Side-chain substitutions in a nanobody designed against cysteine proteinase inhibitor 5-like

The target was cysteine proteinase inhibitor 5-like, from Cucumis.

Target sequence: MASDPVPGAGGYTPVKDPQSPHMKELAEWAVAEYNKKEGTHLRFVCILECESQIVEGVNYRFILKANDEKANEGNYEAIVWEKTWEDFKELVYFKQLLLSES

Starting nanobody, numbered sequentially rather than by an antibody scheme: QVQLVESGGGLVQPGGSLRLSCAASGFSIDDDYVIWTGWFRQAPGQGLEAVAAISADASFAYYADSVKGRFTISRDNSKNTLYLQMNSLRAEDTAVYYCAANYFIPENPSYIKMYWGQGTLVTVSS

Backbone model:
Amino acid sequence: MASDPVPGAGGYTPVKDPQSPHMKELAEWAVAEYNKKEGTHLRFVCILECESQIVEGVNYRFILKANDEKANEGNYEAIVWEKTWEDFKELVYFKQLLLSES
Amino acid sequence: QVQLVESGGGLVQPGGSLRLSCAASGFSIDDDYVIWTGWFRQAPGQGLEAVAAISADASFAYYADSVKGRFTISRDNSKNTLYLQMNSLRAEDTAVYYCAANYFIPENPSYIKMYWGQGTLVTVSS
């Protein structure tokens, strides 16, 4: 019998409407929070993918596009932990995705 | 006209079992717009605690550490009903239990809505 799922154990599933205002708000917030923590100036462009994972609340995993201060476009992975009953969110993960080298 | 109605609460001795039911109407608990359905509880003088939750496609469930191994969330989509099987009950499980759903509103997808039942009291006492 399968035991309780754990965060990150392959529990991500596609969000029905990745372009909803709420998803856009969370993705924009993630970029802003990253900028604040790292002293960067990324400008959010759009969401490319959005998945969710059930935890205590929801982990939203975004693949998003943002421009740096020199207008270089990049793809980023962000994970936002949201507990809607507490009006809580936290940026759990943010990293630029690199093209494969071969 | 979204509605969640809990039943199955009551008085039980420590070590006993109860099964809570949550009948949903006005939406399908397996609808693509559902983020999760689940159970919360609030003990006297305490804040609200997330107990268990299940994803819309039932591929994953969350359990609080305090209930892992004792509680099981499940559902019956043909009855549009969510369940919480509670075994090995302890005095600290005494609380009002709420069924909840987190859901995108299809007519206005700018809103994520939390829907709550009215609660059912579980008392674990000698």

All structures and binding outcomes described here were computational estimates, and none was measured.

Trial 1 made the substitution D32->Q in the nanobody's CDR1, and predicted affinity was lower. D32 had formed a salt bridge with target K16, which a neutral amide cannot reproduce. The variant could not be placed reliably on the target, and the starting design remained the running best.

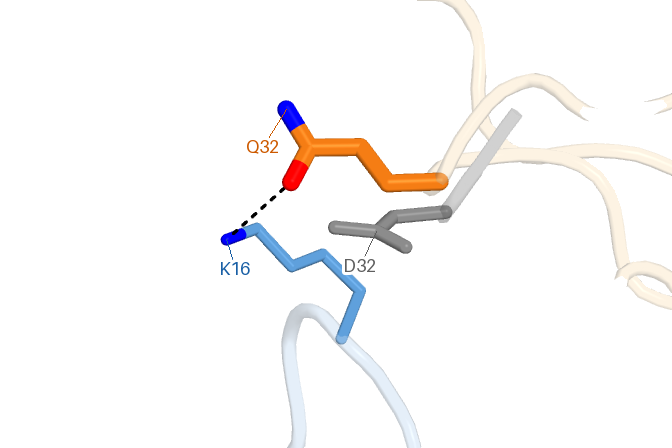
D32->Q beside target K16, with the old side chain gray, the new one orange and the target residue blue. Here and below, any dashes link polar atoms that lie close in one sampled model; the discussion ignores those that don't recur across predictions.

Trial 2, F60->D in CDR2, was favored by the calculation and became the running best. The phenyl ring had rested against target G10 and G11. In a shifted pose, the aspartate lay against target I54 and hydrogen-bonded to its backbone, perhaps a more specific anchor than the ring had offered.

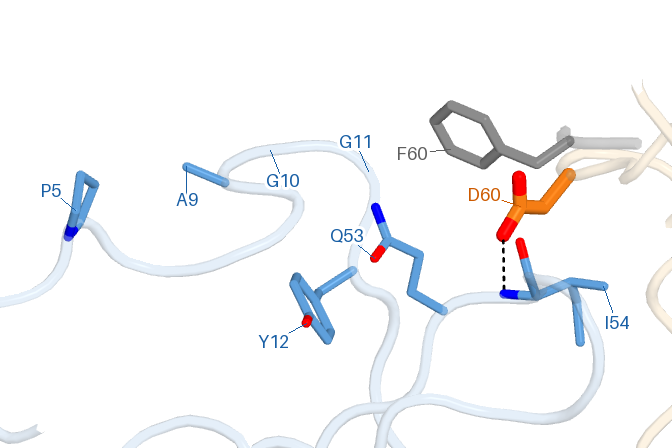
F60->D with target G10, G11 and I54.

Trial 3 combined Y33->P in CDR1 with D60->G and was far inferior by the score. No reliable pose emerged. Glycine removed the side chain bonded to target I54, while proline replaced a ring touching target K16 and may have distorted the loop. Either could have been responsible, and neither was kept.

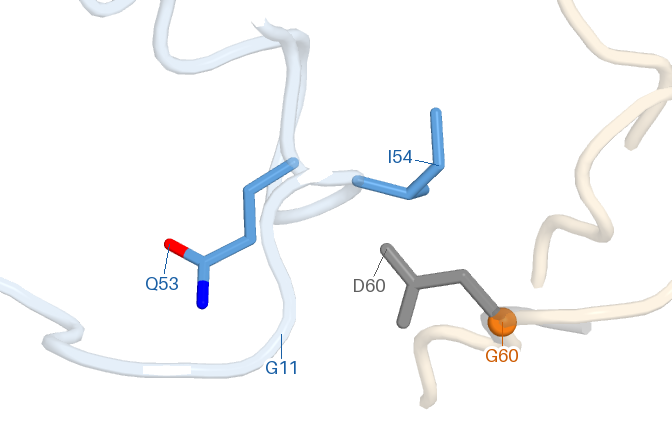
D60->G overlaid on the earlier pose, with target G11, Q53 and I54.

In trial 4, P109->M in CDR3 left predicted affinity essentially unchanged. Proline had only grazed target D17, S20 and P21, and methionine found no consistent partner, while binder S110 lost contact with target P21. The position appeared peripheral, and the running best kept its proline.

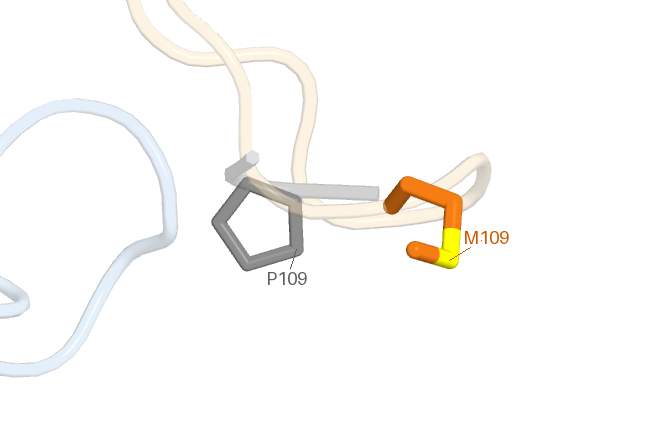
P109->M with the old binder overlaid on the new pose and no target residue close enough to draw.

Trial 5 paired I35->Y in CDR1 with A53->T in CDR2, giving a variant expected to be a much weaker binder. Both original residues had lightly touched target I54, and I35 had also brushed target V58 and Y60. Larger side chains may have crowded these strands, but there was no dependable pose to confirm it. The pair was discarded.

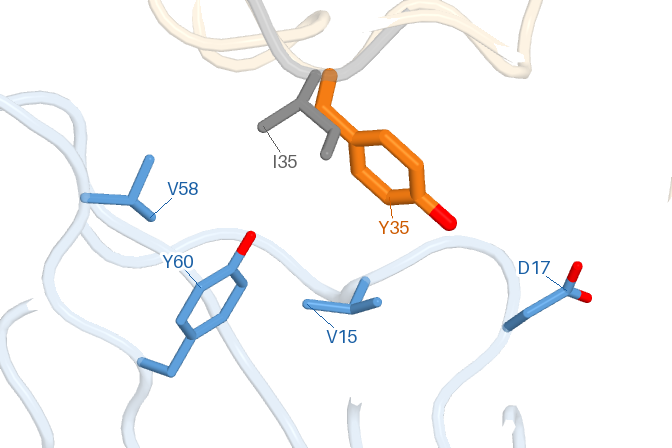
I35->Y overlaid on the earlier pose, with target V15, D17, V58 and Y60.

Trial 6, D60->W with F104->A in CDR3, was strongly disfavored by the calculation and was dropped. Its binding geometry was unresolved. Tryptophan put a bulky ring where aspartate had bonded to the target backbone, and alanine removed a ring lying loosely against target S20 and M23. Their separate costs were unknown.

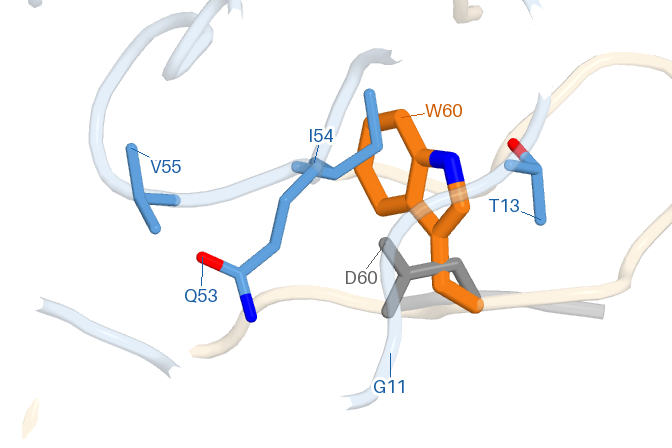
D60->W overlaid on the earlier pose, with target G11, Q53 and I54.

Trial 7 introduced Y33->D and, in CDR3, I112->L. Predicted affinity was higher, and both entered the running best. Tyrosine had merely leaned on target K16, whereas aspartate added a salt bridge to it. L112 preserved the contact with target H22. Elsewhere, binder I35 settled against target V58, and binder S110 exchanged its contact with target P21 for a hydrogen bond to target D17. The new charge pair was a plausible source of the gain, though it was not tested alone.

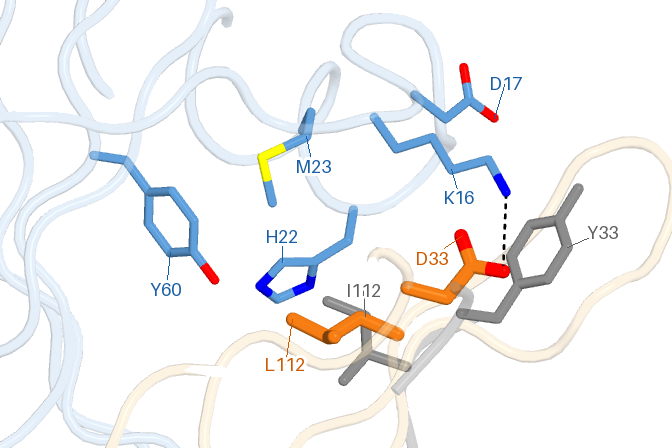
I112->L and Y33->D with target K16, D17 and H22.

Trial 8, W36->F in CDR1 with S55->N in CDR2, was superior by the score and was carried forward. Tryptophan had contacted target I54, but the smaller phenylalanine reached both I54 and V58, suggesting a better fit to this aliphatic patch. Asparagine also sat against I54, which serine had scarcely reached. The hydrogen bond from binder S110 to target D17 was lost.

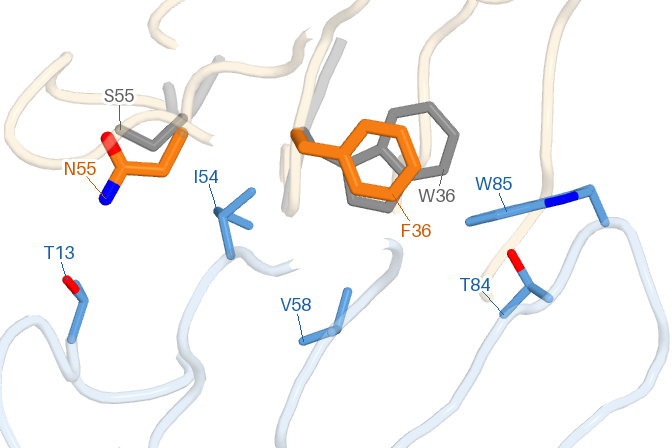
W36->F and S55->N with target I54, V58 and W85.

Trial 9 combined D32->Q with N55->G, and the variant was expected to be a weaker binder. Glutamine lost the salt bridge and nearly all contact with target K16, while glycine hardly reached target I54. Binder M114 gained contact with target T84, and binder P109 lost contact with target P21. The result agreed with trial 1 on the value of a charge at position 32, and the running best stood.

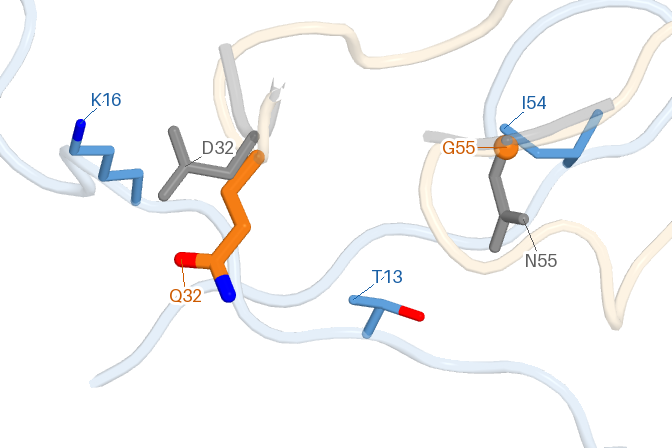
D32->Q and N55->G with target T13, K16 and I54.

With N55->R and D60->R in trial 10, predicted affinity was much lower, and neither was retained. R55 touched target G11 and I54 and hydrogen-bonded to target T13 and the G11 backbone. R60 lay against target G10 and G11, replacing an aspartate that by then made only glancing contact. Binder Y62 lost contact with I54. These contacts did not explain so large a decline, although two long cations close together may have been costly.

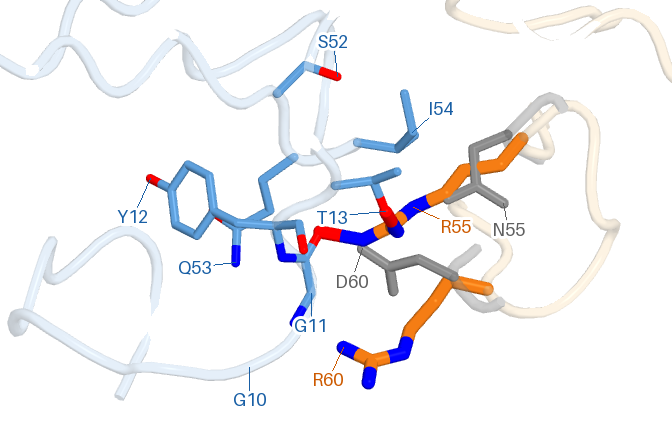
N55->R and D60->R with target G10, G11, T13 and I54.

Trial 11 made the single substitution N102->E in CDR3, which the calculation favored. Asparagine had only skimmed target V58 and T84. The longer glutamate lay against T84 and hydrogen-bonded to it, suggesting that extra reach and a good acceptor suited this site. The bond from binder S110 to target D17 also returned, and E102 joined the running best.

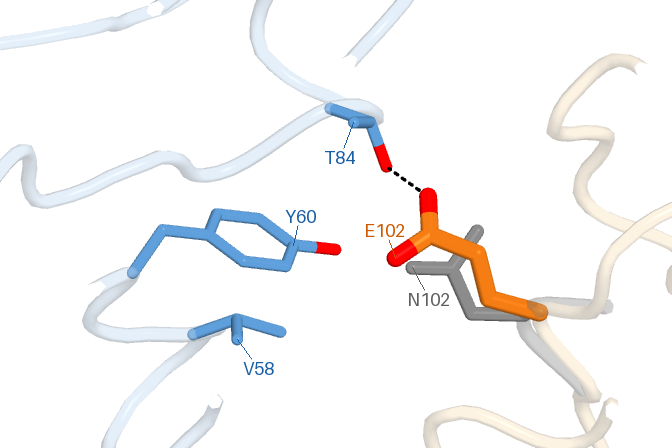
N102->E with target V58, Y60 and T84.

Trial 12 changed CDR3 through Y103->A and Y111->D. The variant was expected to be a stronger binder and became the running best. Neither tyrosine had engaged the target consistently, nor did A103. D111, however, met target P21 and hydrogen-bonded to the backbone of target H22, at the start of a helix, where exposed amides commonly welcome a carboxylate. The pair prevailed although binder E102 came near the like-charged target E82, and binder E102, F104 and P109 lost close packing with target T84, M23 and P21, respectively.

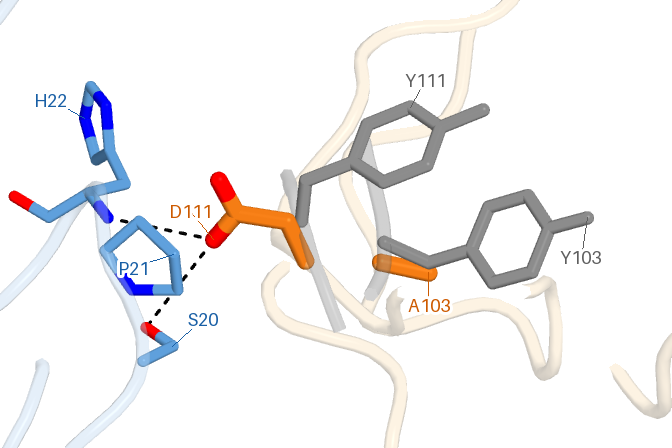
Y111->D and Y103->A with target S20, P21 and H22.

Trial 13, A61->I in CDR2 with M114->L in CDR3, was about level with the running best by the score and was not adopted. Position 61 had no lasting target contact with either side chain. Leucine kept methionine's contact with target W85 and added target T84. Binder D60 regained its bond to the target I54 backbone, and binder E102 no longer lay near target E82, yet these apparent gains brought no clear benefit.

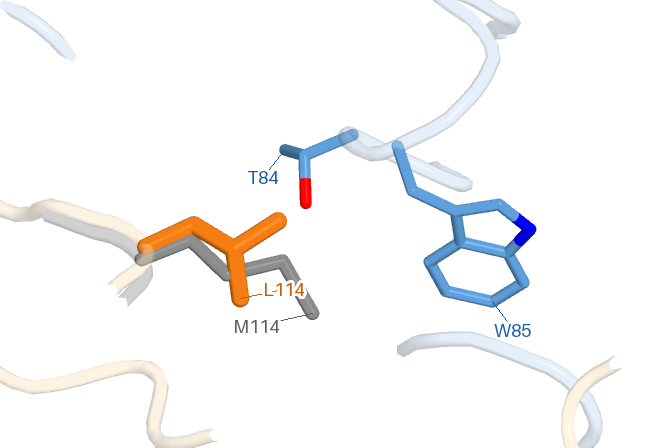
M114->L with target T84 and W85.

Trial 14 applied I35->V and F36->I, which were far inferior by the score and were set aside. V35 still touched target V58, and I36 still touched target I54 and V58. Binder A53, D60 and Y62 gained contact with I54 as binder N55 lost it. The partners alone did not explain the decline, but the smaller side chains may have filled the patch less completely.

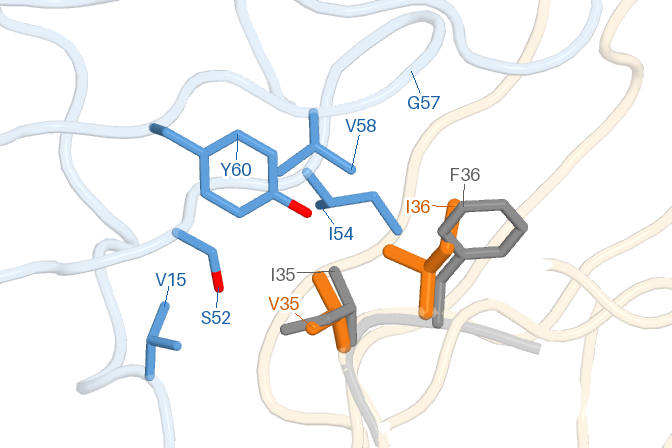
I35->V and F36->I with target I54, V58 and Y60.

In trial 15, the CDR1 substitutions D31->K and F36->K gave much lower predicted affinity, leaving the running best unchanged. Position 31 remained at the fringe of target K16. K36 still reached target I54 and V58 but brought a charge to a nonpolar surface. Binder D33 also lost its salt bridge to K16, possibly because the added positive charges disturbed the acidic loop.

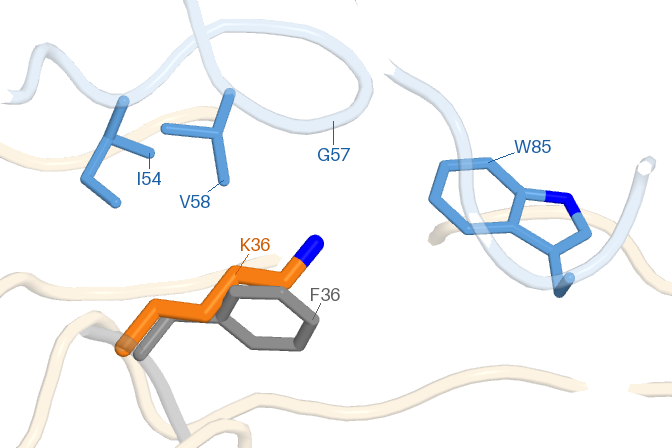
F36->K with target I54, G57, V58 and W85.

Trial 16, I35->V with F104->N, was disfavored by the calculation and was not kept. Valine only brushed target V58, and asparagine held none of the ring's contacts with target V15, D17 and S20. The pose moved, and binder D111 lost its hold on target P21 and H22. New contacts by binder D60, Y62 and S110 apparently did not compensate.

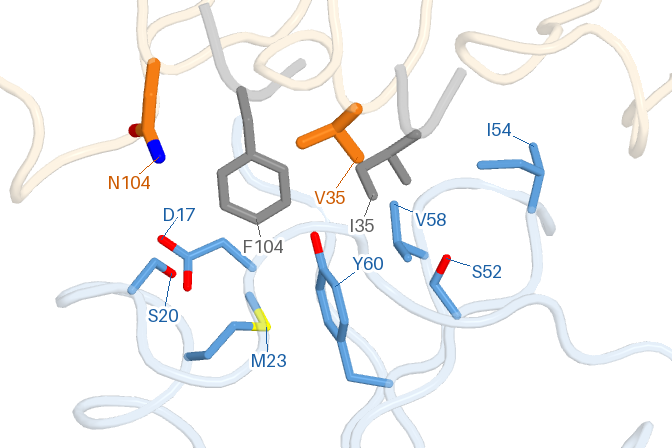
I35->V and F104->N with target D17, S20, I54 and V58.

Trial 17 combined D32->Y with L112->D, and the variant was expected to be a far weaker binder. Tyrosine touched target K16 without a salt bridge. Aspartate kept contact with target H22 and added a hydrogen bond, but placed another acid beside binder D111. In the altered pose, binder F104 left target V15 and D17, and D111 left target P21. Either substitution could have contributed, and both were rejected.

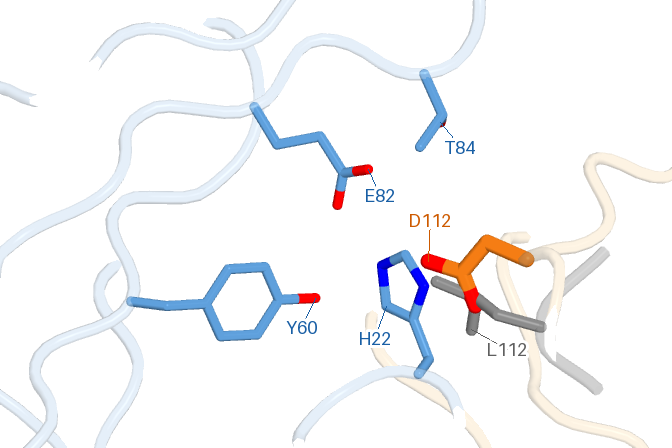
L112->D with the old binder overlaid on the new pose, beside target H22, Y60, E82 and T84.

The best design overall came from trial 12, with far higher predicted affinity than the start. It carried Y33->D, W36->F, S55->N, F60->D, N102->E, Y103->A, Y111->D and I112->L, and its interface was modelled with confidence.

Final sequence: QVQLVESGGGLVQPGGSLRLSCAASGFSIDDDDVIFTGWFRQAPGQGLEAVAAINADASDAYYADSVKGRFTISRDNSKNTLYLQMNSLRAEDTAVYYCAAEAFIPENPSDLKMYWGQGTLVTVSS

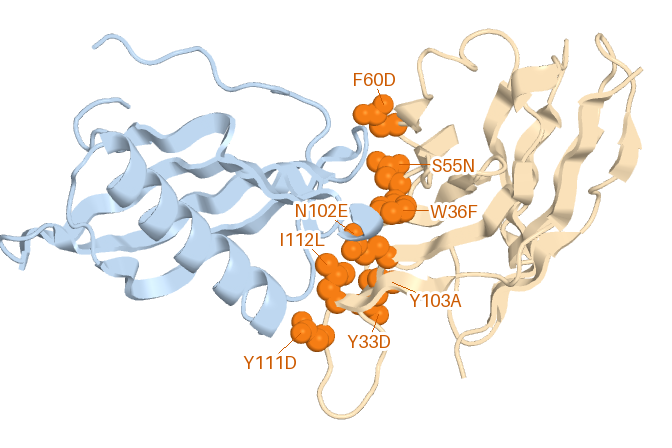
The final complex, with the target pale blue, the binder pale orange and side chains that differ from the start as orange spheres.

The predictions favored a binder that combined acidic anchors with close nonpolar packing. Aspartates at binder positions 32 and 33 paired with target K16, D111 bonded to the backbone of target H22, and E102 bonded to target T84. Single substitutions supported D32, E102 and also D60, although the backbone bond made by D60 did not persist. Binder I35 and F36 covered the target patch formed by I54 and V58, with binder N55 alongside. Binder F104 laid a ring against target V15, D17 and S20, and binder L112 met H22. Binder F40, L48, A50, M114 and W116 surrounded target W85, and binder Y62 lay against target V55 and E56, though of these only position 114 was varied.

The calculations disfavored removing the charge at binder position 32. On the less direct evidence of paired substitutions, they also disfavored adding cations to CDR1 or CDR2, changing the size of I35, and giving up the rings at 36 and 104 or the nonpolar side chain at 112. New hydrogen bonds alone did not ensure higher predicted affinity.